Biochemist: What is the target?

Structural biologist: An immunoglobulin-like domain of human KIAA0992, also called palladin. The site spans its N-terminal stretch, including Phe8, His11 and Leu13, the segment from Lys32 onward, and the loop around Asn63. All structures and outcomes here are model predictions, not measurements.

Biochemist: The target sequence is: GSSGSSGFRPHFLQAPGDLTVQEGKLCRMDCKVSGLPTPDLSWQLDGKPVRPDSAHKMLVRENGVHSLIIEPVTSRDAGIYTCIATNRAGQNSFSLELVVAAKESGPSSG

Our starting nanobody, numbered sequentially, is: QVQLVESGGGLVQAGDSLRLSCAASGRTDSLSDMGWFRQAPGKERERVASIEWEDSVIDYADSVKGRFTISRDNAKRTLYLQMNTLKPEDTAVYYCAALDEEGFAYWGQGTQVTVSS

Here is the predicted structure of the unmutated complex.
Amino acid sequence: GSSGSSGFRPHFLQAPGDLTVQEGKLCRMDCKVSGLPTPDLSWQLDGKPVRPDSAHKMLVRENGVHSLIIEPVTSRDAGIYTCIATNRAGQNSFSLELVVAAKESGPSSG
Amino acid sequence: QVQLVESGGGLVQAGDSLRLSCAASGRTDSLSDMGWFRQAPGKERERVASIEWEDSVIDYADSVKGRFTISRDNAKRTLYLQMNTLKPEDTAVYYCAALDEEGFAYWGQGTQVTVSS
């Protein structure tokens, strides 16, 4: 590292664990982070940045809470998500696995 | 909200020990981190030691590892810095700082530590 020791490095006060979500449904990953200066967050799926779009929304809420919302979830969304919080005092991250379960085929007869 | 008051600074000789205290008062329920910082004349303020409020993460500057110990007393809402084997280069104003859950930072007014050879 660089000489960025004049603040508090980011800490994840809350972070989600591994998730299983049915294809086509909503997935919500909430975390809470502290740090000084206020950290910037980014999300990766399997090491590649997750870009915001109509199905992938990143919300910044009050009290250091951040959300990644995926709707609708597809099989391409499955994998290891890493959230990286960065400020001039340092960096921190957590990871979780999202498993995407296939849509239930609803047999109406048996 | 939160007021931080440092005490325990003074003039000591190299090799001596000193213990700093930081009393936190006011709305301290929502503090997430506390730490000690120092600023020597002509230098930028630097982190000396920090502790997450739940004691799960403690971080020390390399220059003080093994000599300084951060601790706290939750009942008294007091943060401590035990400084052993003091060196002239530890001479600085020492500040207590805290973060709350909303990201607001609070700073004390500082206490002078002077280490003579």

How do they meet?

Structural biologist: Binder Asp33, Phe37, Ser50, Ala97 and Leu99 surround target Phe8. Asp33 also hydrogen-bonds to target His11 and Ser34, while binder Glu101 forms a salt bridge with target Lys32.

Biochemist: Does Ser32→Gly + Asp59→Glu + Ala98→Asp + Leu99→Gln strengthen the binder's predicted hold?

Structural biologist: No, it weakens, and the mutant has no reliable pose. Ser32 in CDR1 originally rests on target Leu13, and Leu99 in CDR3 on target Phe8, Gly35 and Leu36. Polar glutamine may suit that greasy patch poorly, though any of the four could be responsible.

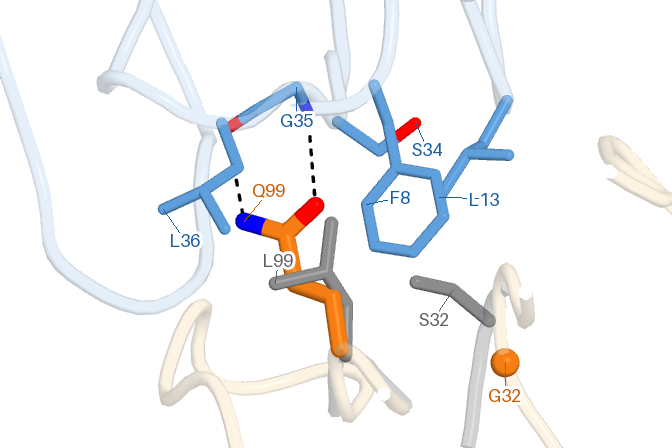
Binder Leu99→Gln and Ser32→Gly near target Phe8, Leu13 and Leu36, with old side chains gray, new ones orange and target residues blue. In every panel, a dashed line is a polar contact in that particular model; a bond that most other predictions lack is treated as absent in the text.

Biochemist: What is the expected affinity change for Glu52→Ile + Gly103→Gln?

Structural biologist: An increase, so this becomes the working design. In CDR2, Glu52 only grazes target His11 and Leu13, whereas isoleucine packs against His11. In CDR3, glutamine replaces a glycine with no stable contact, resting on target Ser34 and hydrogen-bonding to the Gly35 backbone. Together these apparently outweigh losing binder Glu101's salt bridge.

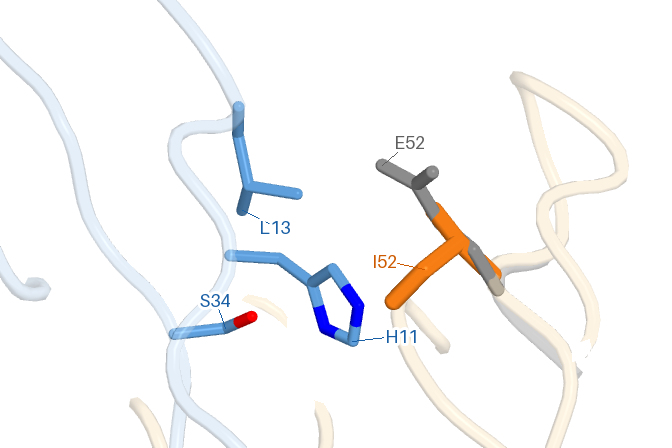
Binder Glu52→Ile beside target His11, Leu13 and Ser34.

Biochemist: Tell me plainly whether Glu102→Asp + Gln103→Tyr + Ala105→Leu is predicted to help or harm binding.

Structural biologist: It harms it greatly, leaving no trustworthy pose. In the working design, these CDR3 residues meet target Asn63, Ser34 and Gly35, and Leu36, respectively. The bulkier tyrosine or leucine might crowd that surface.

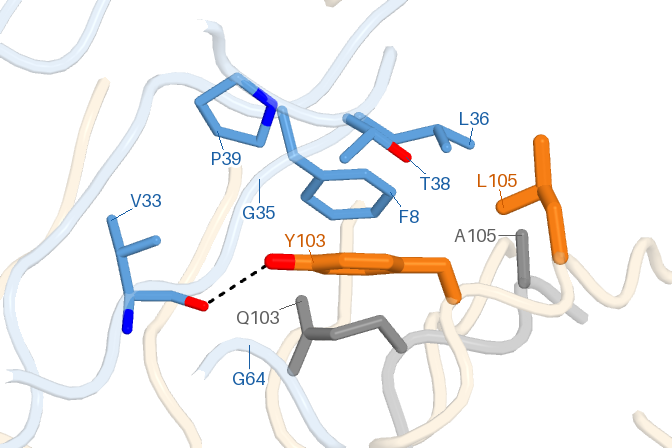
Binder Gln103→Tyr and Ala105→Leu near target Gly35, Leu36 and Thr38.

Biochemist: How would Ile52→Arg + Val57→Ser + Glu102→Asp + Ala105→Leu change the modelled interaction?

Structural biologist: It would weaken it sharply, again without a dependable pose. Arginine puts a long, charged chain where isoleucine fits against target His11, which Val57 only skims. Leu105 also recurs, so either is a suspect.

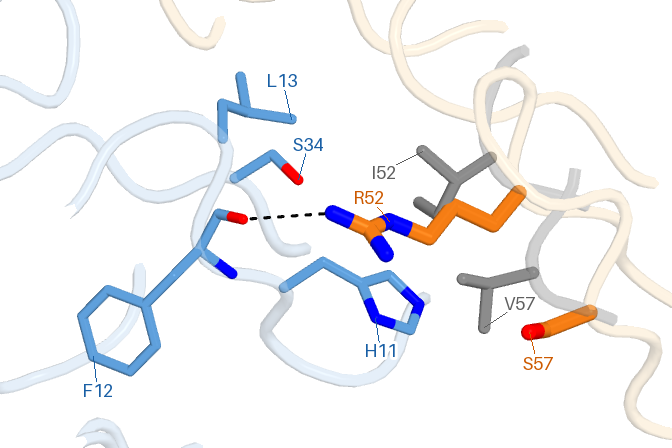
Binder Ile52→Arg and Val57→Ser near target His11 and Leu13.

Biochemist: With Met34→Leu + Trp53→Ala + Glu101→Ile + Glu102→Asp, would the binder be expected to hold more firmly?

Structural biologist: Yes, and this becomes the working design. Glu101 only brushes target Lys32 and Asn63, whereas Ile101 makes a backbone hydrogen bond to Lys32. Asp102 keeps the Asn63 contact and adds a salt bridge to Lys32, so the shorter acid may place its charge better here. Binder position 34 still grazes target Phe8, and 53 has no lasting contact either way.

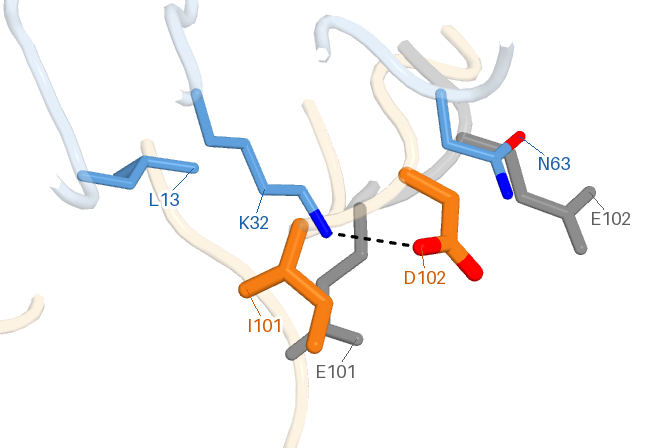
Binder Glu101→Ile and Glu102→Asp beside target Leu13, Lys32 and Asn63.

Biochemist: Would Ile52→Asn + Glu54→Asn count as affinity-maturing in the predictions?

Structural biologist: No, it erodes affinity severely. Both asparagines merely brush target Leu13, and Asn52 gives up close packing on target His11. Binder residues 101 to 103 lose contacts too, suggesting that nonpolar packing in CDR2 helps seat the whole binder.

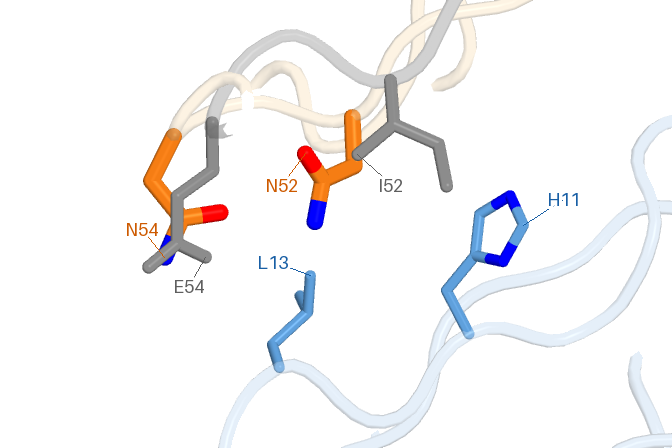
Binder Ile52→Asn and Glu54→Asn near target His11 and Leu13.

Biochemist: Does Leu34→Ala + Phe104→Ile tighten the computed binding?

Structural biologist: No, it loosens it. Binder position 34 still skims target Phe8, and 104 loses a marginal touch on target Asn63. Yet binder Asp33 loses its hydrogen bond to target His11, so these side chains may support the loops from behind.

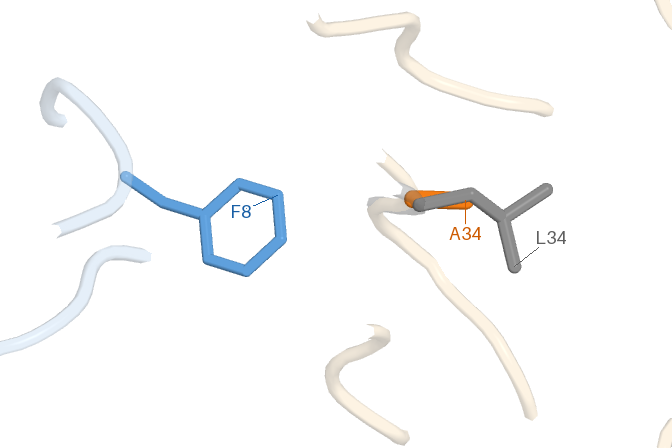
Binder Leu34→Ala near target Phe8.

Biochemist: What affinity change is predicted for Ser50→Met + Asp102→Glu?

Structural biologist: A large decrease, with no credible pose. Ser50 in CDR2 lies against target Phe8, where methionine may not fit. Lengthening Asp102 could also disturb its salt bridge with target Lys32.

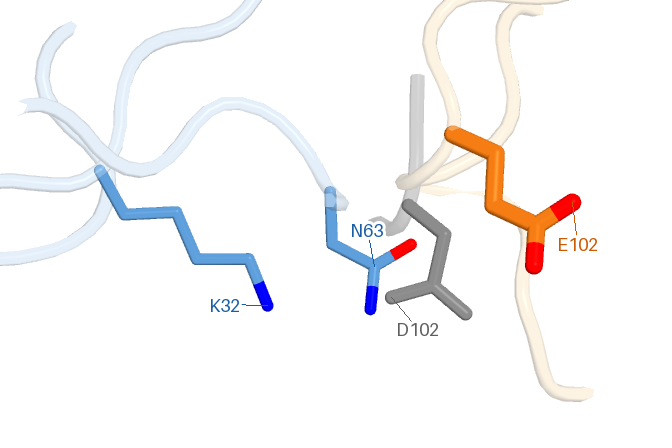
Binder Asp102→Glu beside target Lys32 and Asn63.

Biochemist: Should Asp29→Ser + Ser32→Ala + Ala105→Pro help or harm binding?

Structural biologist: The prediction is serious harm. Position 29 has no stable contact before or after, but Ala32 slackens against target Leu13, and Pro105 against target Leu36. Proline restricts the backbone and could distort CDR3, though its effect isn't isolated.

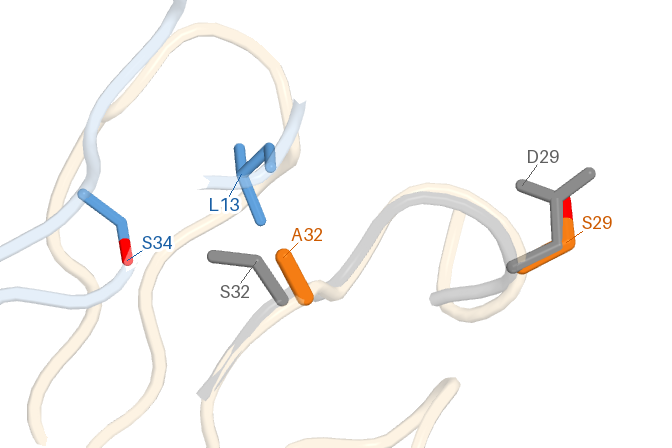
Binder Ser32→Ala and Asp29→Ser near target Leu13 and Ser34.

Biochemist: How would Ser50→Leu + Asp59→Gly + Ile101→Asp + Gln103→Ser alter the predicted interaction?

Structural biologist: It would weaken it drastically, and no convincing pose emerges. Glycine cannot keep the salt bridge that Asp59 in CDR2 now makes with target Arg9. Serine probably falls short of Gln103's reach to target Gly35, and leucine again adds bulk beside target Phe8.

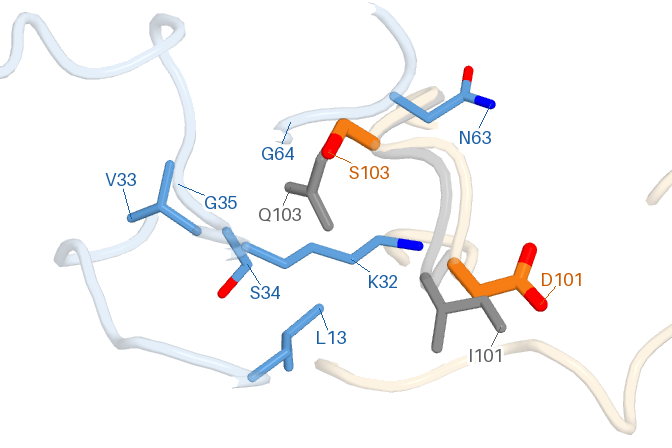
Binder Gln103→Ser and Ile101→Asp, laid onto the working design's pose, near target Lys32, Ser34 and Gly35.

Biochemist: Given Asp102→His + Gln103→Tyr, would the modelled grip be firmer?

Structural biologist: No, less firm. Tyr103 hydrogen-bonds to the target's Val33 backbone and spreads over its Ser34, Gly35, Thr38, Pro39 and Gly64. But His102 trades the salt bridge with target Lys32 for a hydrogen bond to target Asn63, and binder Ile101 loses its backbone bond. The broader contact apparently doesn't compensate for releasing Lys32.

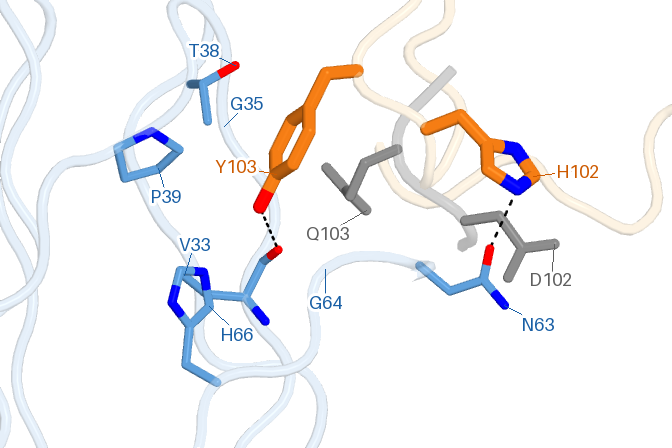
Binder Gln103→Tyr and Asp102→His near target Val33, Thr38, Pro39 and Asn63.

Biochemist: Is Ile101→Asp + Asp102→Tyr + Phe104→Tyr expected to mature affinity?

Structural biologist: No, to erode it. Asp101 takes over the salt bridge to target Lys32 in place of the backbone bond, while Tyr102 rests on target Asn63. Tyr104 loses that position's slight contact, and binder Asp33 again lets go of target His11. Simply having an acid near Lys32 seems insufficient.

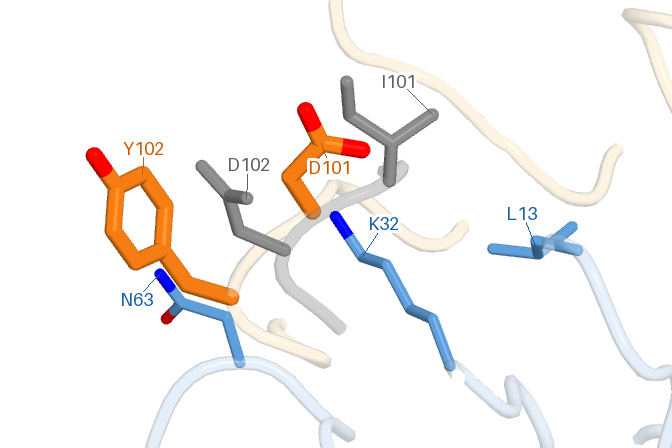
Binder Ile101→Asp and Asp102→Tyr beside target Lys32 and Asn63.

Biochemist: Does Leu34→Gln + Asp59→Gly strengthen predicted binding?

Structural biologist: No, it gets much weaker. Gly59 abandons the salt bridge with target Arg9. Gln34 still only grazes target Phe8, but a polar group may unsettle this normally buried position. Binder Ile58 gains packing on target His11, while Asp33 loses its hydrogen bond there.

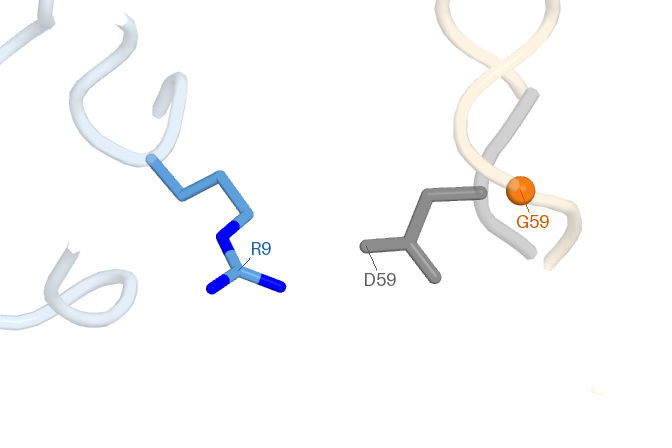
Binder Asp59→Gly beside target Arg9.

Biochemist: What is the expected affinity change for Ser32→Tyr + Asp33→Leu + Ile52→Ser?

Structural biologist: A steep decrease, with no reliable pose. Leucine cannot reproduce Asp33's side-chain hydrogen bonding at target His11 and Ser34. Serine offers His11 less surface than Ile52 does, and tyrosine may crowd target Leu13.

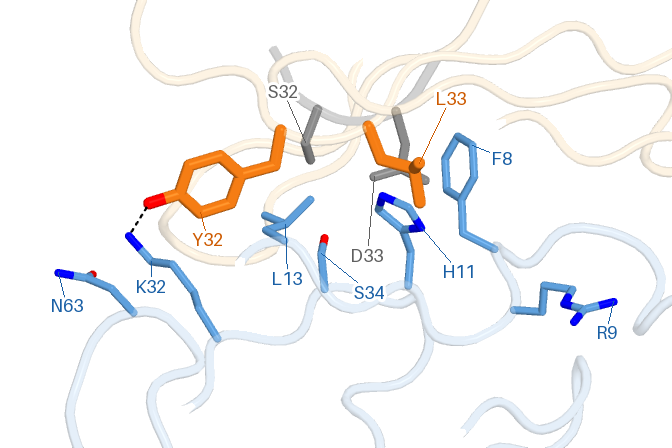
Binder Asp33→Leu and Ser32→Tyr near target Phe8, His11, Leu13 and Ser34.

Biochemist: Plainly, do the predictions say Ser32→Leu + Asp33→Leu + Gln103→Thr helps or harms?

Structural biologist: It harms badly, and the pose is uncertain. Ile52 stays this time, which points toward the shared changes: losing Asp33's polar group and enlarging the residue against target Leu13. Threonine may also be too short to reach target Gly35.

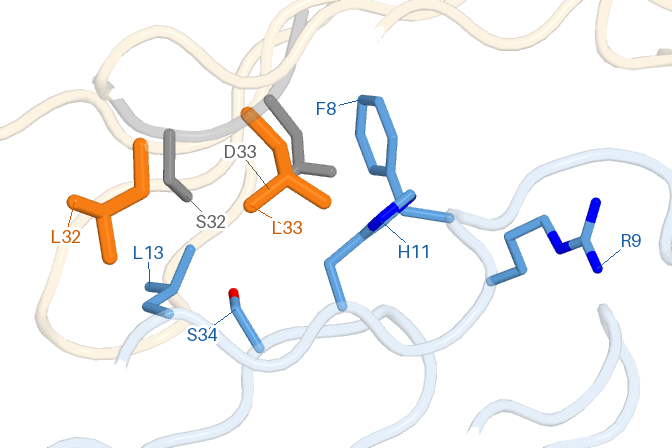
Binder Asp33→Leu and Ser32→Leu near target His11, Leu13 and Ser34.

Biochemist: How would Leu31→Ile + Ser32→Ala + Ser56→Gly change the computed interaction?

Structural biologist: It would strengthen it, giving a new working design. Ala32 keeps serine's packing on target Leu13, while 31 and 56 make no stable contact before or after. Elsewhere, binder Ile101 gains packing on Leu13, and Gln103 a hydrogen bond to target Thr38. The loops may settle differently, but Ala32 also appears in a much poorer mutant, so it can't take the credit alone.

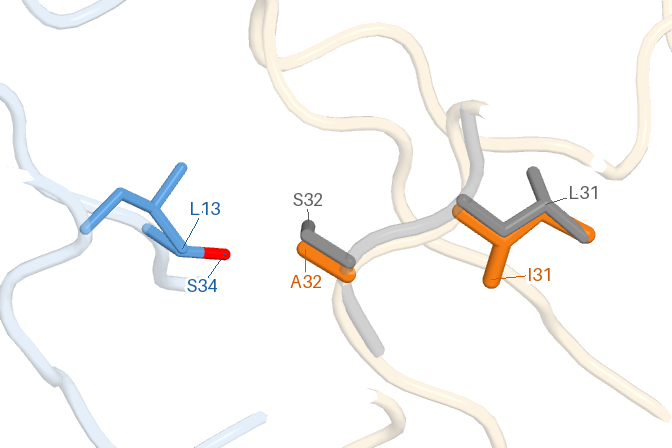
Binder Ser32→Ala and Leu31→Ile near target Leu13 and Ser34.

Biochemist: With Ile52→Arg + Glu54→Asn + Val57→Ile + Ile101→Arg, would the predicted hold be firmer?

Structural biologist: No, far less firm, with no trustworthy pose. Positions 54 and 57 have no lasting contacts to lose. The arginines, however, replace isoleucines that rest on target His11 and Leu13, and Arg101 could be repelled by target Lys32.

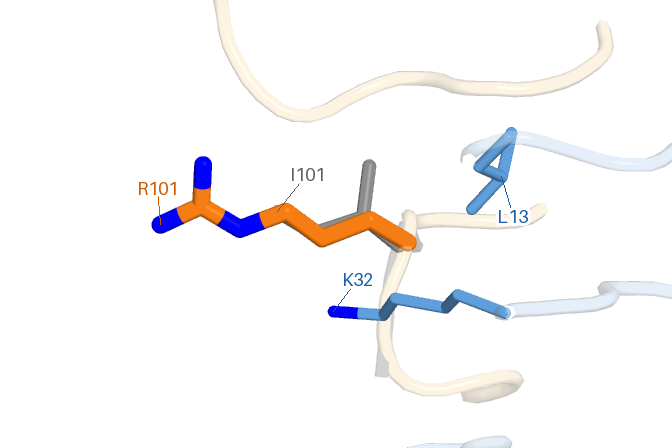
Binder Ile101→Arg beside target Leu13 and Lys32.

Biochemist: Which design comes out best overall?

Structural biologist: The one carrying Leu31→Ile + Ser32→Ala + Met34→Leu + Glu52→Ile + Trp53→Ala + Ser56→Gly + Glu101→Ile + Glu102→Asp + Gly103→Gln. It is predicted to bind far better than the start, with moderate confidence in the interface.

Its sequence is: QVQLVESGGGLVQAGDSLRLSCAASGRTDSIADLGWFRQAPGKERERVASIIAEDGVIDYADSVKGRFTISRDNAKRTLYLQMNTLKPEDTAVYYCAALDIDQFAYWGQGTQVTVSS

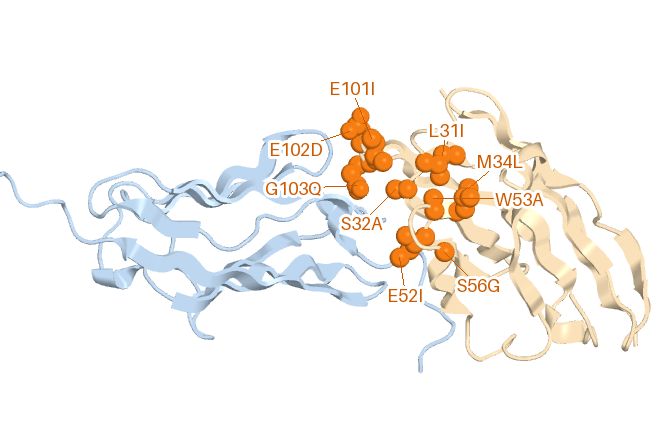
The whole final complex, with the target pale blue, the binder pale orange and side chains that differ from the start as orange spheres.

Biochemist: So what does this target want from a binder?

Structural biologist: The predictions favor enclosing target Phe8 with binder Phe37, Leu99 and the small Ser50 and Ala97. They favor Asp33 bonding to target His11 and Ser34, nonpolar Ile52 on His11, and Ile101 with a small residue 32 on target Leu13. Around these, binder Asp59 and Asp102 pair with target Arg9 and Lys32, Gln103 reaches target Gly35 and Thr38, and Ala105 sits on target Leu36.

They disfavor bulk at binder positions 32, 50 and 105, polar or charged replacements for those isoleucines, a small or polar residue at 34, and losing any of the three aspartates. Since every mutant combines substitutions, these preferences are inferences from recurring patterns.